Client: My target is a DUF4065 domain-containing protein from Leptotrichiaceae: MITALNIANNFLERAFAENISISPMKMQKLIYILYKEYLRRTGRALFSERFEAWQYGPVLPNVYSEFKGYKSGAIKNFALDADNSITKVKMVPGSDFFNVFNEVWHEYAGYSGVELSRFTHQEHGAWERAINDNTFILKDENIREEESYV

The starting minibinder is: MEDEFLLVKIDKNGKIIGARTGLSRADVRRQRRNYRRFRRELREFIRENGPEAYELFEKLYFFN

Computed backbone of the complex, before any changes:
Amino acid sequence: MITALNIANNFLERAFAENISISPMKMQKLIYILYKEYLRRTGRALFSERFEAWQYGPVLPNVYSEFKGYKSGAIKNFALDADNSITKVKMVPGSDFFNVFNEVWHEYAGYSGVELSRFTHQEHGAWERAINDNTFILKDENIREEESYV
Amino acid sequence: MEDEFLLVKIDKNGKIIGARTGLSRADVRRQRRNYRRFRRELREFIRENGPEAYELFEKLYFFN
């Protein structure tokens, strides 16, 4: 098991290298899309954290609390460990994580957080179901049923 | 081999300085602290501004 903040650092490493901006909203959506695509393709959850259904789509509280200070601006720093080091998922060529991460980055990194948010409002998707059943927690069974957005 | 995750620790220059598998105790404490902080902030905001303010809470944090 890993954390969403470990994955956030993978996205930030790539974004800093390519000069692509990631706002807090965009980070939330990139992590959700990665989680969804990994779950859909492998049947396995990346992490045990639960997405909450917010007005602008799925949100992880751990990620919110870490990056909320950037508001609408670009995240400027990695999520640091207590010793100021950076922990991320090892990118092992040929692994499912490597393949899914690179595909999600290729397809989605060019979208804004608002555009990505709209994708997560897919009719009959996991976000909508969490709203309609009043639990406001996205269920893996519903997430894995979502098709690729693009 | 399984799709087990290896975590790497890197310095600010990208040099790998360590590796581990799975969650550390520090990761768990951070998740719990961050979740409790979020819930407290939301509850306090709703208490001060009323239940209709939930949408404003999100807007202030994402668009401000």

How does it sit?

Consultant: Its first strand pairs with the target backbone at Ile86, Lys88 and Lys90. Its first helix runs along target Pro61, Asn62 and Ser65, and its second brings aromatic rings to target Met25, Trp54, Tyr56 and Tyr64. All structures and binding effects here are computed estimates, untested by experiment.

Client: Is the E41I candidate predicted to bind more strongly or weakly than the start?

Consultant: More weakly. Glu41, in the binder's first helix, forms a salt bridge with target Lys68. Isoleucine has no charge to offer and hardly reaches the lysine, which probably explains the loss.

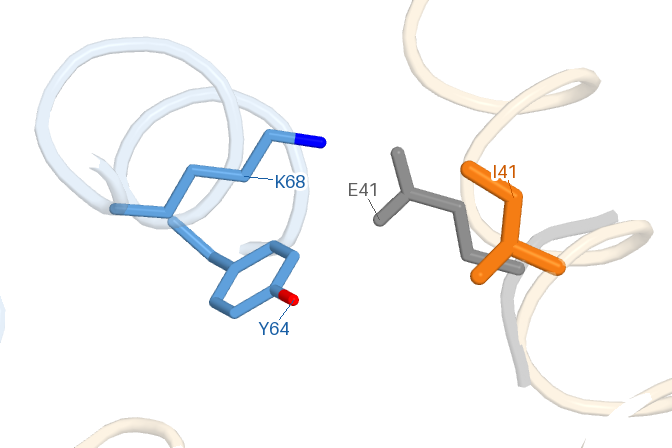
E41I near target Tyr64 and Lys68, with the old side chain gray, the new one orange and target residues blue. In every panel, a dashed line is a polar contact in that particular model; the text follows the consensus of the predictions, so the two can differ.

Client: Gain, loss or no change from L6I with V8I?

Consultant: A predicted gain, making this the running best. Both strand positions keep their backbone hydrogen bonds and packing, 6 with target Lys90 and 8 with Lys88 and Lys90, so their contacts don't explain it. Isoleucine suits strands and may steady this one.

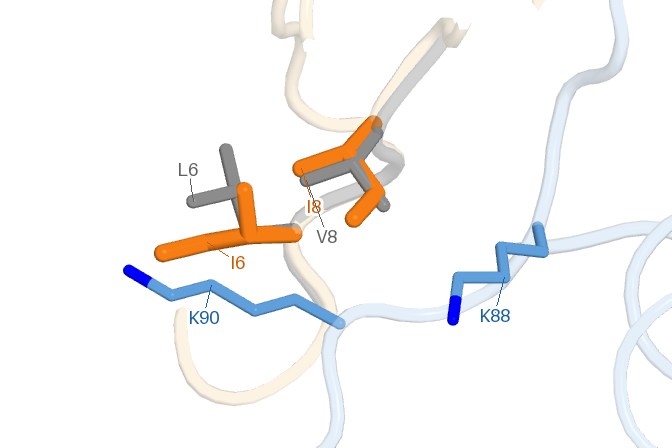
L6I and V8I beside target Lys88 and Lys90.

Client: How's binding affected by I10Y with N34Y?

Consultant: Negatively, in the model. On the strand, Tyr10 adds contact with target Lys88. In the first helix, Tyr34 reaches target Leu5 and Glu66 but gives up asparagine's hydrogen bonds to target Asn62. That may be a poor trade, though the changes aren't separated.

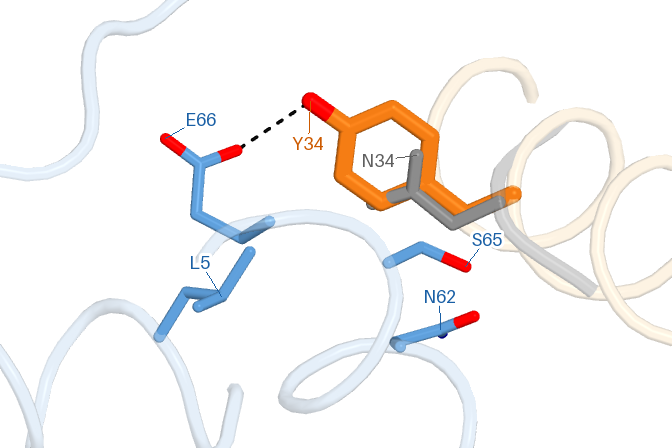
N34Y among target Leu5, Asn62, Ser65 and Glu66.

Client: Does N64S strengthen binding?

Consultant: No, predicted binding stays about the same. The binder's terminal Asn64 only grazes target Lys71 and Ser72. With serine, the backbone hydrogen-bonds to Ser72, but a bond at a chain end may be worth little.

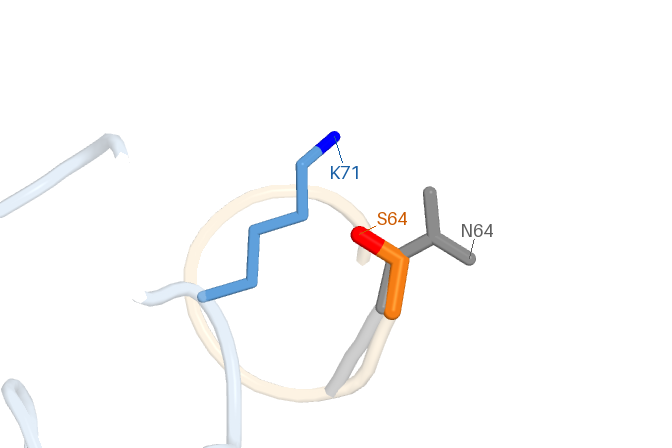
N64S near target Lys71.

Client: Is the candidate with L7A and K9Y stronger or weaker than the running best?

Consultant: Much weaker, by prediction. Binder Leu7 nestles among target Ile2, Asn6, Thr87 and Val89, a space alanine is too small to fill. Tyr9 rests against target Thr87 but loses lysine's salt bridges to Asp81 and Asp83. Either could weaken the strand's hold.

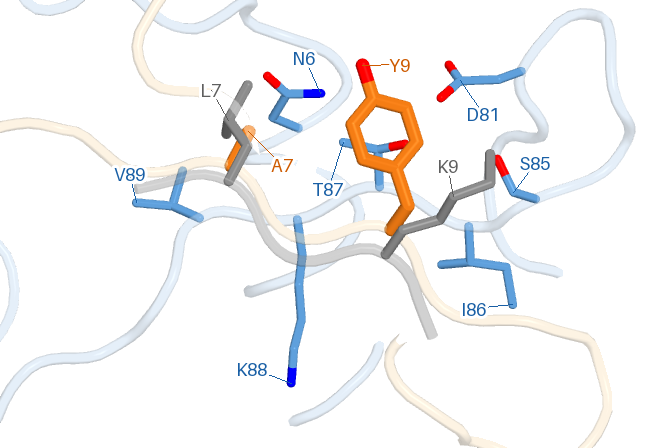
L7A and K9Y by target Asn6, Asp81, Thr87 and Val89.

Client: Gain, loss or no change from R30Y with R37F?

Consultant: A predicted loss. Both lie in the binder's first helix. Arg30 pairs with target Glu66 and hydrogen-bonds to the Leu80 backbone, whereas tyrosine just leans on Asp81 and Ala82. Phe37 drops arginine's bond to the target Ser65 backbone. The rings seem poor substitutes for these polar links.

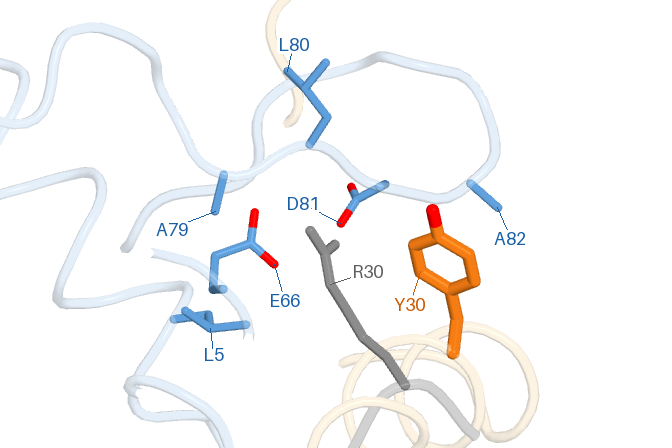
R30Y near target Glu66, Leu80, Asp81 and Ala82.

Client: How's binding affected by F5W with L7M?

Consultant: It's expected to suffer. Trp5, just before the binder's strand, keeps phenylalanine's hydrophobic partners and adds target Met1 and Val89. Met7, though, loses leucine's contacts with target Asn6 and Val89. Branched leucine may fit better, or tryptophan may crowd the site.

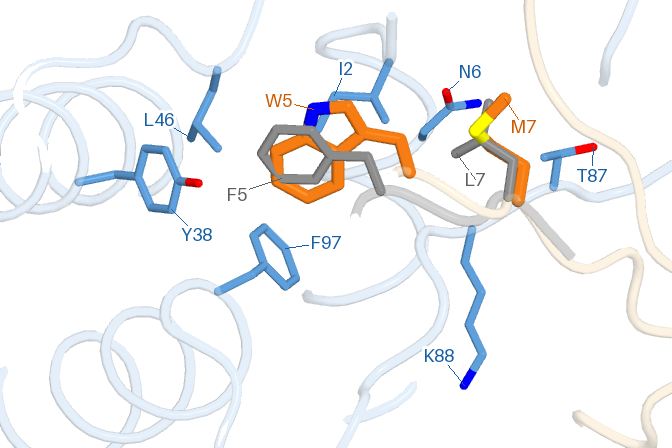
F5W and L7M among target Ile2, Asn6, Tyr38, Leu46 and Phe97.

Client: Does I8Q with E41Q strengthen binding?

Consultant: No, predicted binding gets much weaker. Binder Gln8 swaps packing against target Lys88 for a hydrogen bond. Gln41 hydrogen-bonds to target Lys68 but loses the salt bridge and a bond to Tyr64. Along with E41I, this suggests the charge at 41 matters, though I8Q may share the blame.

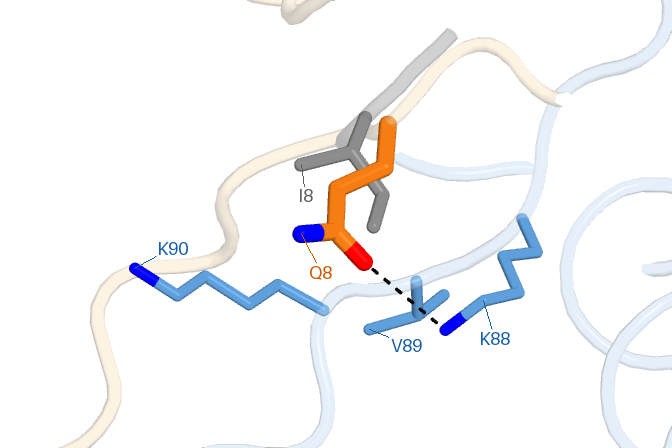
I8Q beside target Lys88, Val89 and Lys90.

Client: Stronger or weaker than the running best with E58L and Y61F?

Consultant: Far weaker in the model. In the binder's second helix, Leu58 still touches target Trp54 and Gln55 but lacks glutamate's hydrogen bond to the Gln55 backbone. Phe61, without a hydroxyl, loses the bond to target Gln28, plus contact with Pro24 and Trp54. This aromatic patch apparently needs polar partners too.

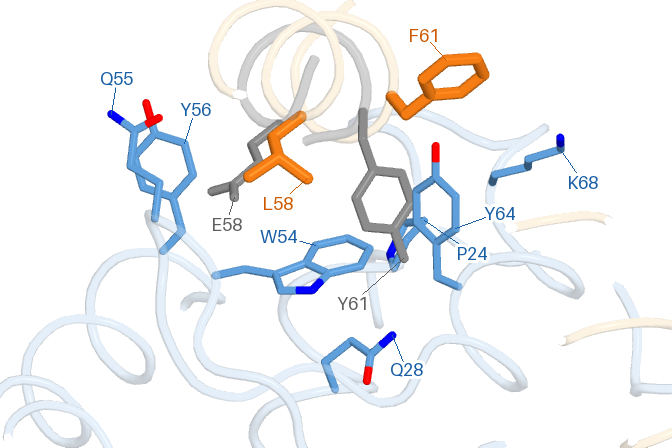
E58L and Y61F near target Gln28, Trp54, Gln55 and Tyr64.

Client: Gain, loss or no change from Q31R with F62L?

Consultant: A large predicted loss. The candidate has no reliable placement, so its contacts can't be read. Previously, binder Gln31 hydrogen-bonds to target Glu49, and Phe62 sits against target Met25, Trp54, Tyr56 and Val59. Leucine may underfill that pocket, but arginine could also contribute.

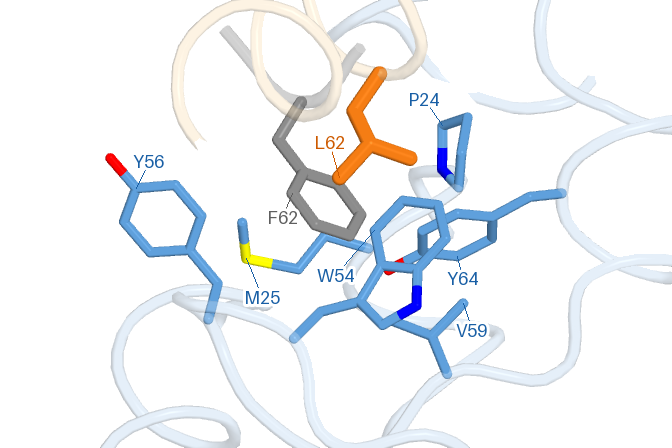
F62L by target Met25, Trp54, Tyr56 and Val59.

Client: How's binding affected by I10Y with D27S?

Consultant: Positively, by prediction, so both carry forward in the running best. Binder Tyr10 again adds target Lys88 to its Ile86 contact. In the first helix, Asp27 only touches target Thr3, while Ser27 also hydrogen-bonds to Asn6 and Asp81. Removing a negative charge near that aspartate plausibly helps. N34Y now looks the likelier culprit in the earlier pairing.

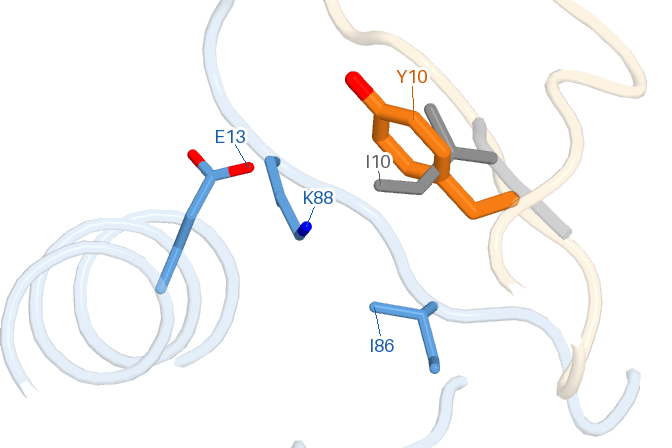
I10Y near target Glu13, Ile86 and Lys88.

Client: Does G22E with F62W strengthen binding?

Consultant: No, it's predicted to weaken sharply. Binder loop position 22 only brushes target Met1 either way. Trp62 adds target Pro24 and Gln28 to its contacts, while binder Ala26 loses its hold on the target loop from Asp81 to Asp83. The larger ring may shift the binder, or losing glycine may strain its loop.

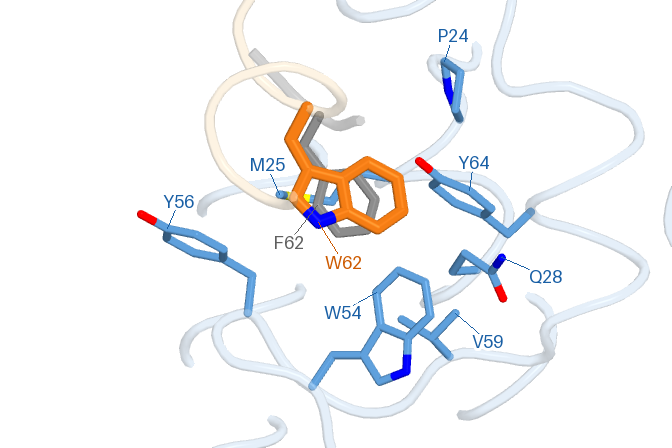
F62W among target Pro24, Met25, Gln28, Trp54 and Tyr56.

Client: Is the candidate with R20S and L23P stronger or weaker?

Consultant: Neither, it's modelled about on par with the running best, which stays. Position 20, on the binder's second strand, has no lasting target contact either way. In the following loop, Pro23 touches target Met1 where leucine touches Ile2, apparently an even exchange.

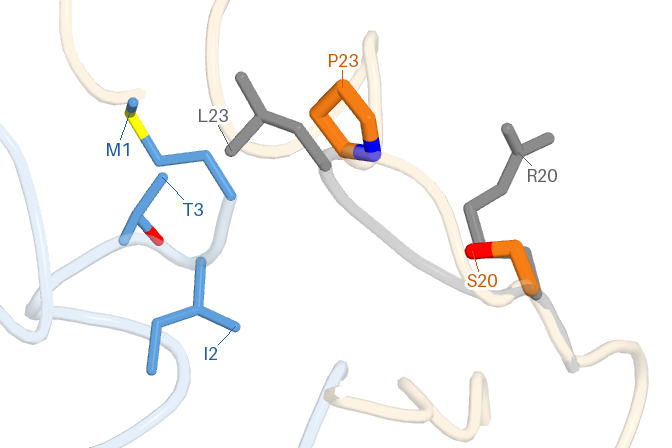
R20S and L23P with target Met1, Ile2 and Thr3.

Client: Gain, loss or no change from E55P?

Consultant: A predicted gain, and it joins the running best. In the binder's second helix, proline keeps the backbone hydrogen bond to target Gln55 but loses glutamate's packing there. Those contacts don't explain the gain; proline may stiffen the backbone in a useful shape.

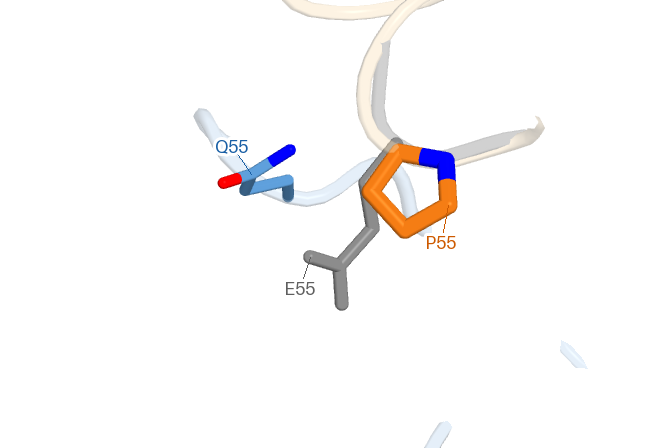
E55P beside target Gln55.

Client: How's binding affected by F62W alone?

Consultant: Negatively, the model says. Tryptophan adds target Pro24 and Trp54 to phenylalanine's contacts, but binder Tyr61 loses its bond to target Gln28, and Pro55 its bond to Gln55. The extra bulk seems to displace useful neighbours.

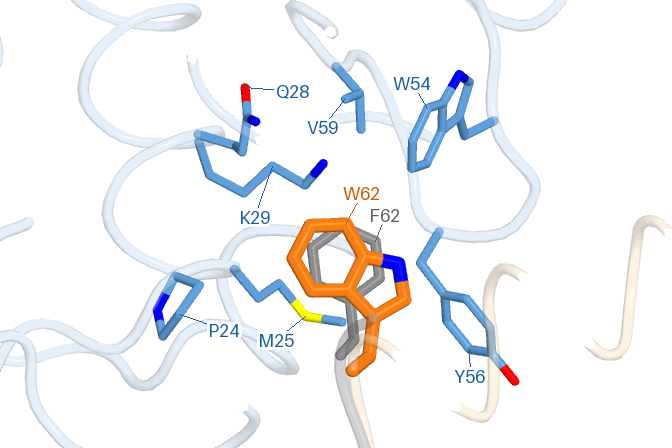
F62W near target Pro24, Met25, Gln28, Trp54 and Val59.

Client: Does V28T with E58L strengthen binding?

Consultant: No, predicted binding falls steeply, and the model can't place the candidate with confidence. Val28, in the binder's first helix, scarcely meets target Thr3, whereas Glu58 bonds to the target Gln55 backbone. Both candidates carrying E58L fare badly, which points toward it without isolating it.

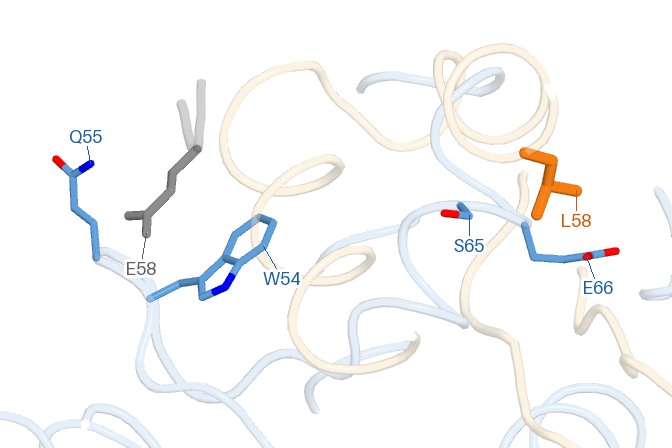
E58L, laid onto the earlier design's pose, with target Trp54, Gln55, Ser65 and Glu66.

Client: Which design is best overall?

Consultant: The one carrying L6I, V8I, I10Y, D27S and E55P, predicted to bind far better than the start, with a confidently modelled interface: MEDEFILIKYDKNGKIIGARTGLSRASVRRQRRNYRRFRRELREFIRENGPEAYPLFEKLYFFN

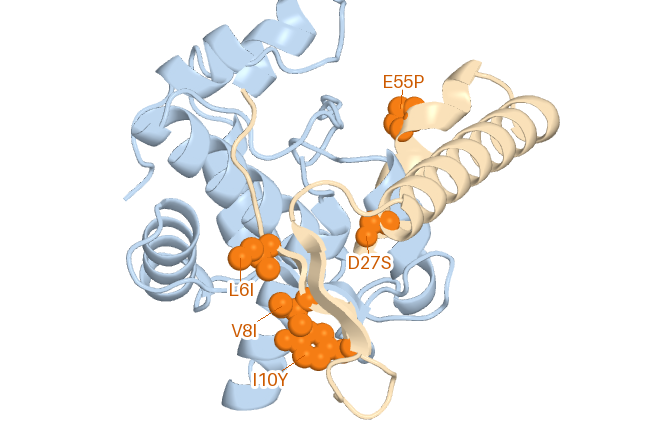
The final complex, target pale blue and binder pale orange, with side chains that differ from the start as orange spheres.

Client: What does this target want from a binder?

Consultant: The predictions favor a strand paired along target Ile86 to Lys90, with branched hydrophobic residues at binder positions 6, 7 and 8, Phe5 before them, Lys9 facing target Asp83, and room for Tyr10.

In the binder's first helix, they favor a small, neutral Ser27 by target Asp81, Arg30 against Glu66, Asn34 bonding to Asn62, and an acidic Glu41 against Lys68. In the second, they favor Pro55, the hydrogen bonds of Glu58 and Tyr61 to target Gln55 and Gln28, and Phe62 against target Met25, Tyr56 and Val59.

They argue against neutralizing Glu41, enlarging Phe62 and, less certainly because those changes come in pairs, shrinking Leu7 or Phe62 or trading polar anchors for greasy side chains. Touching more of the target doesn't by itself improve predicted binding.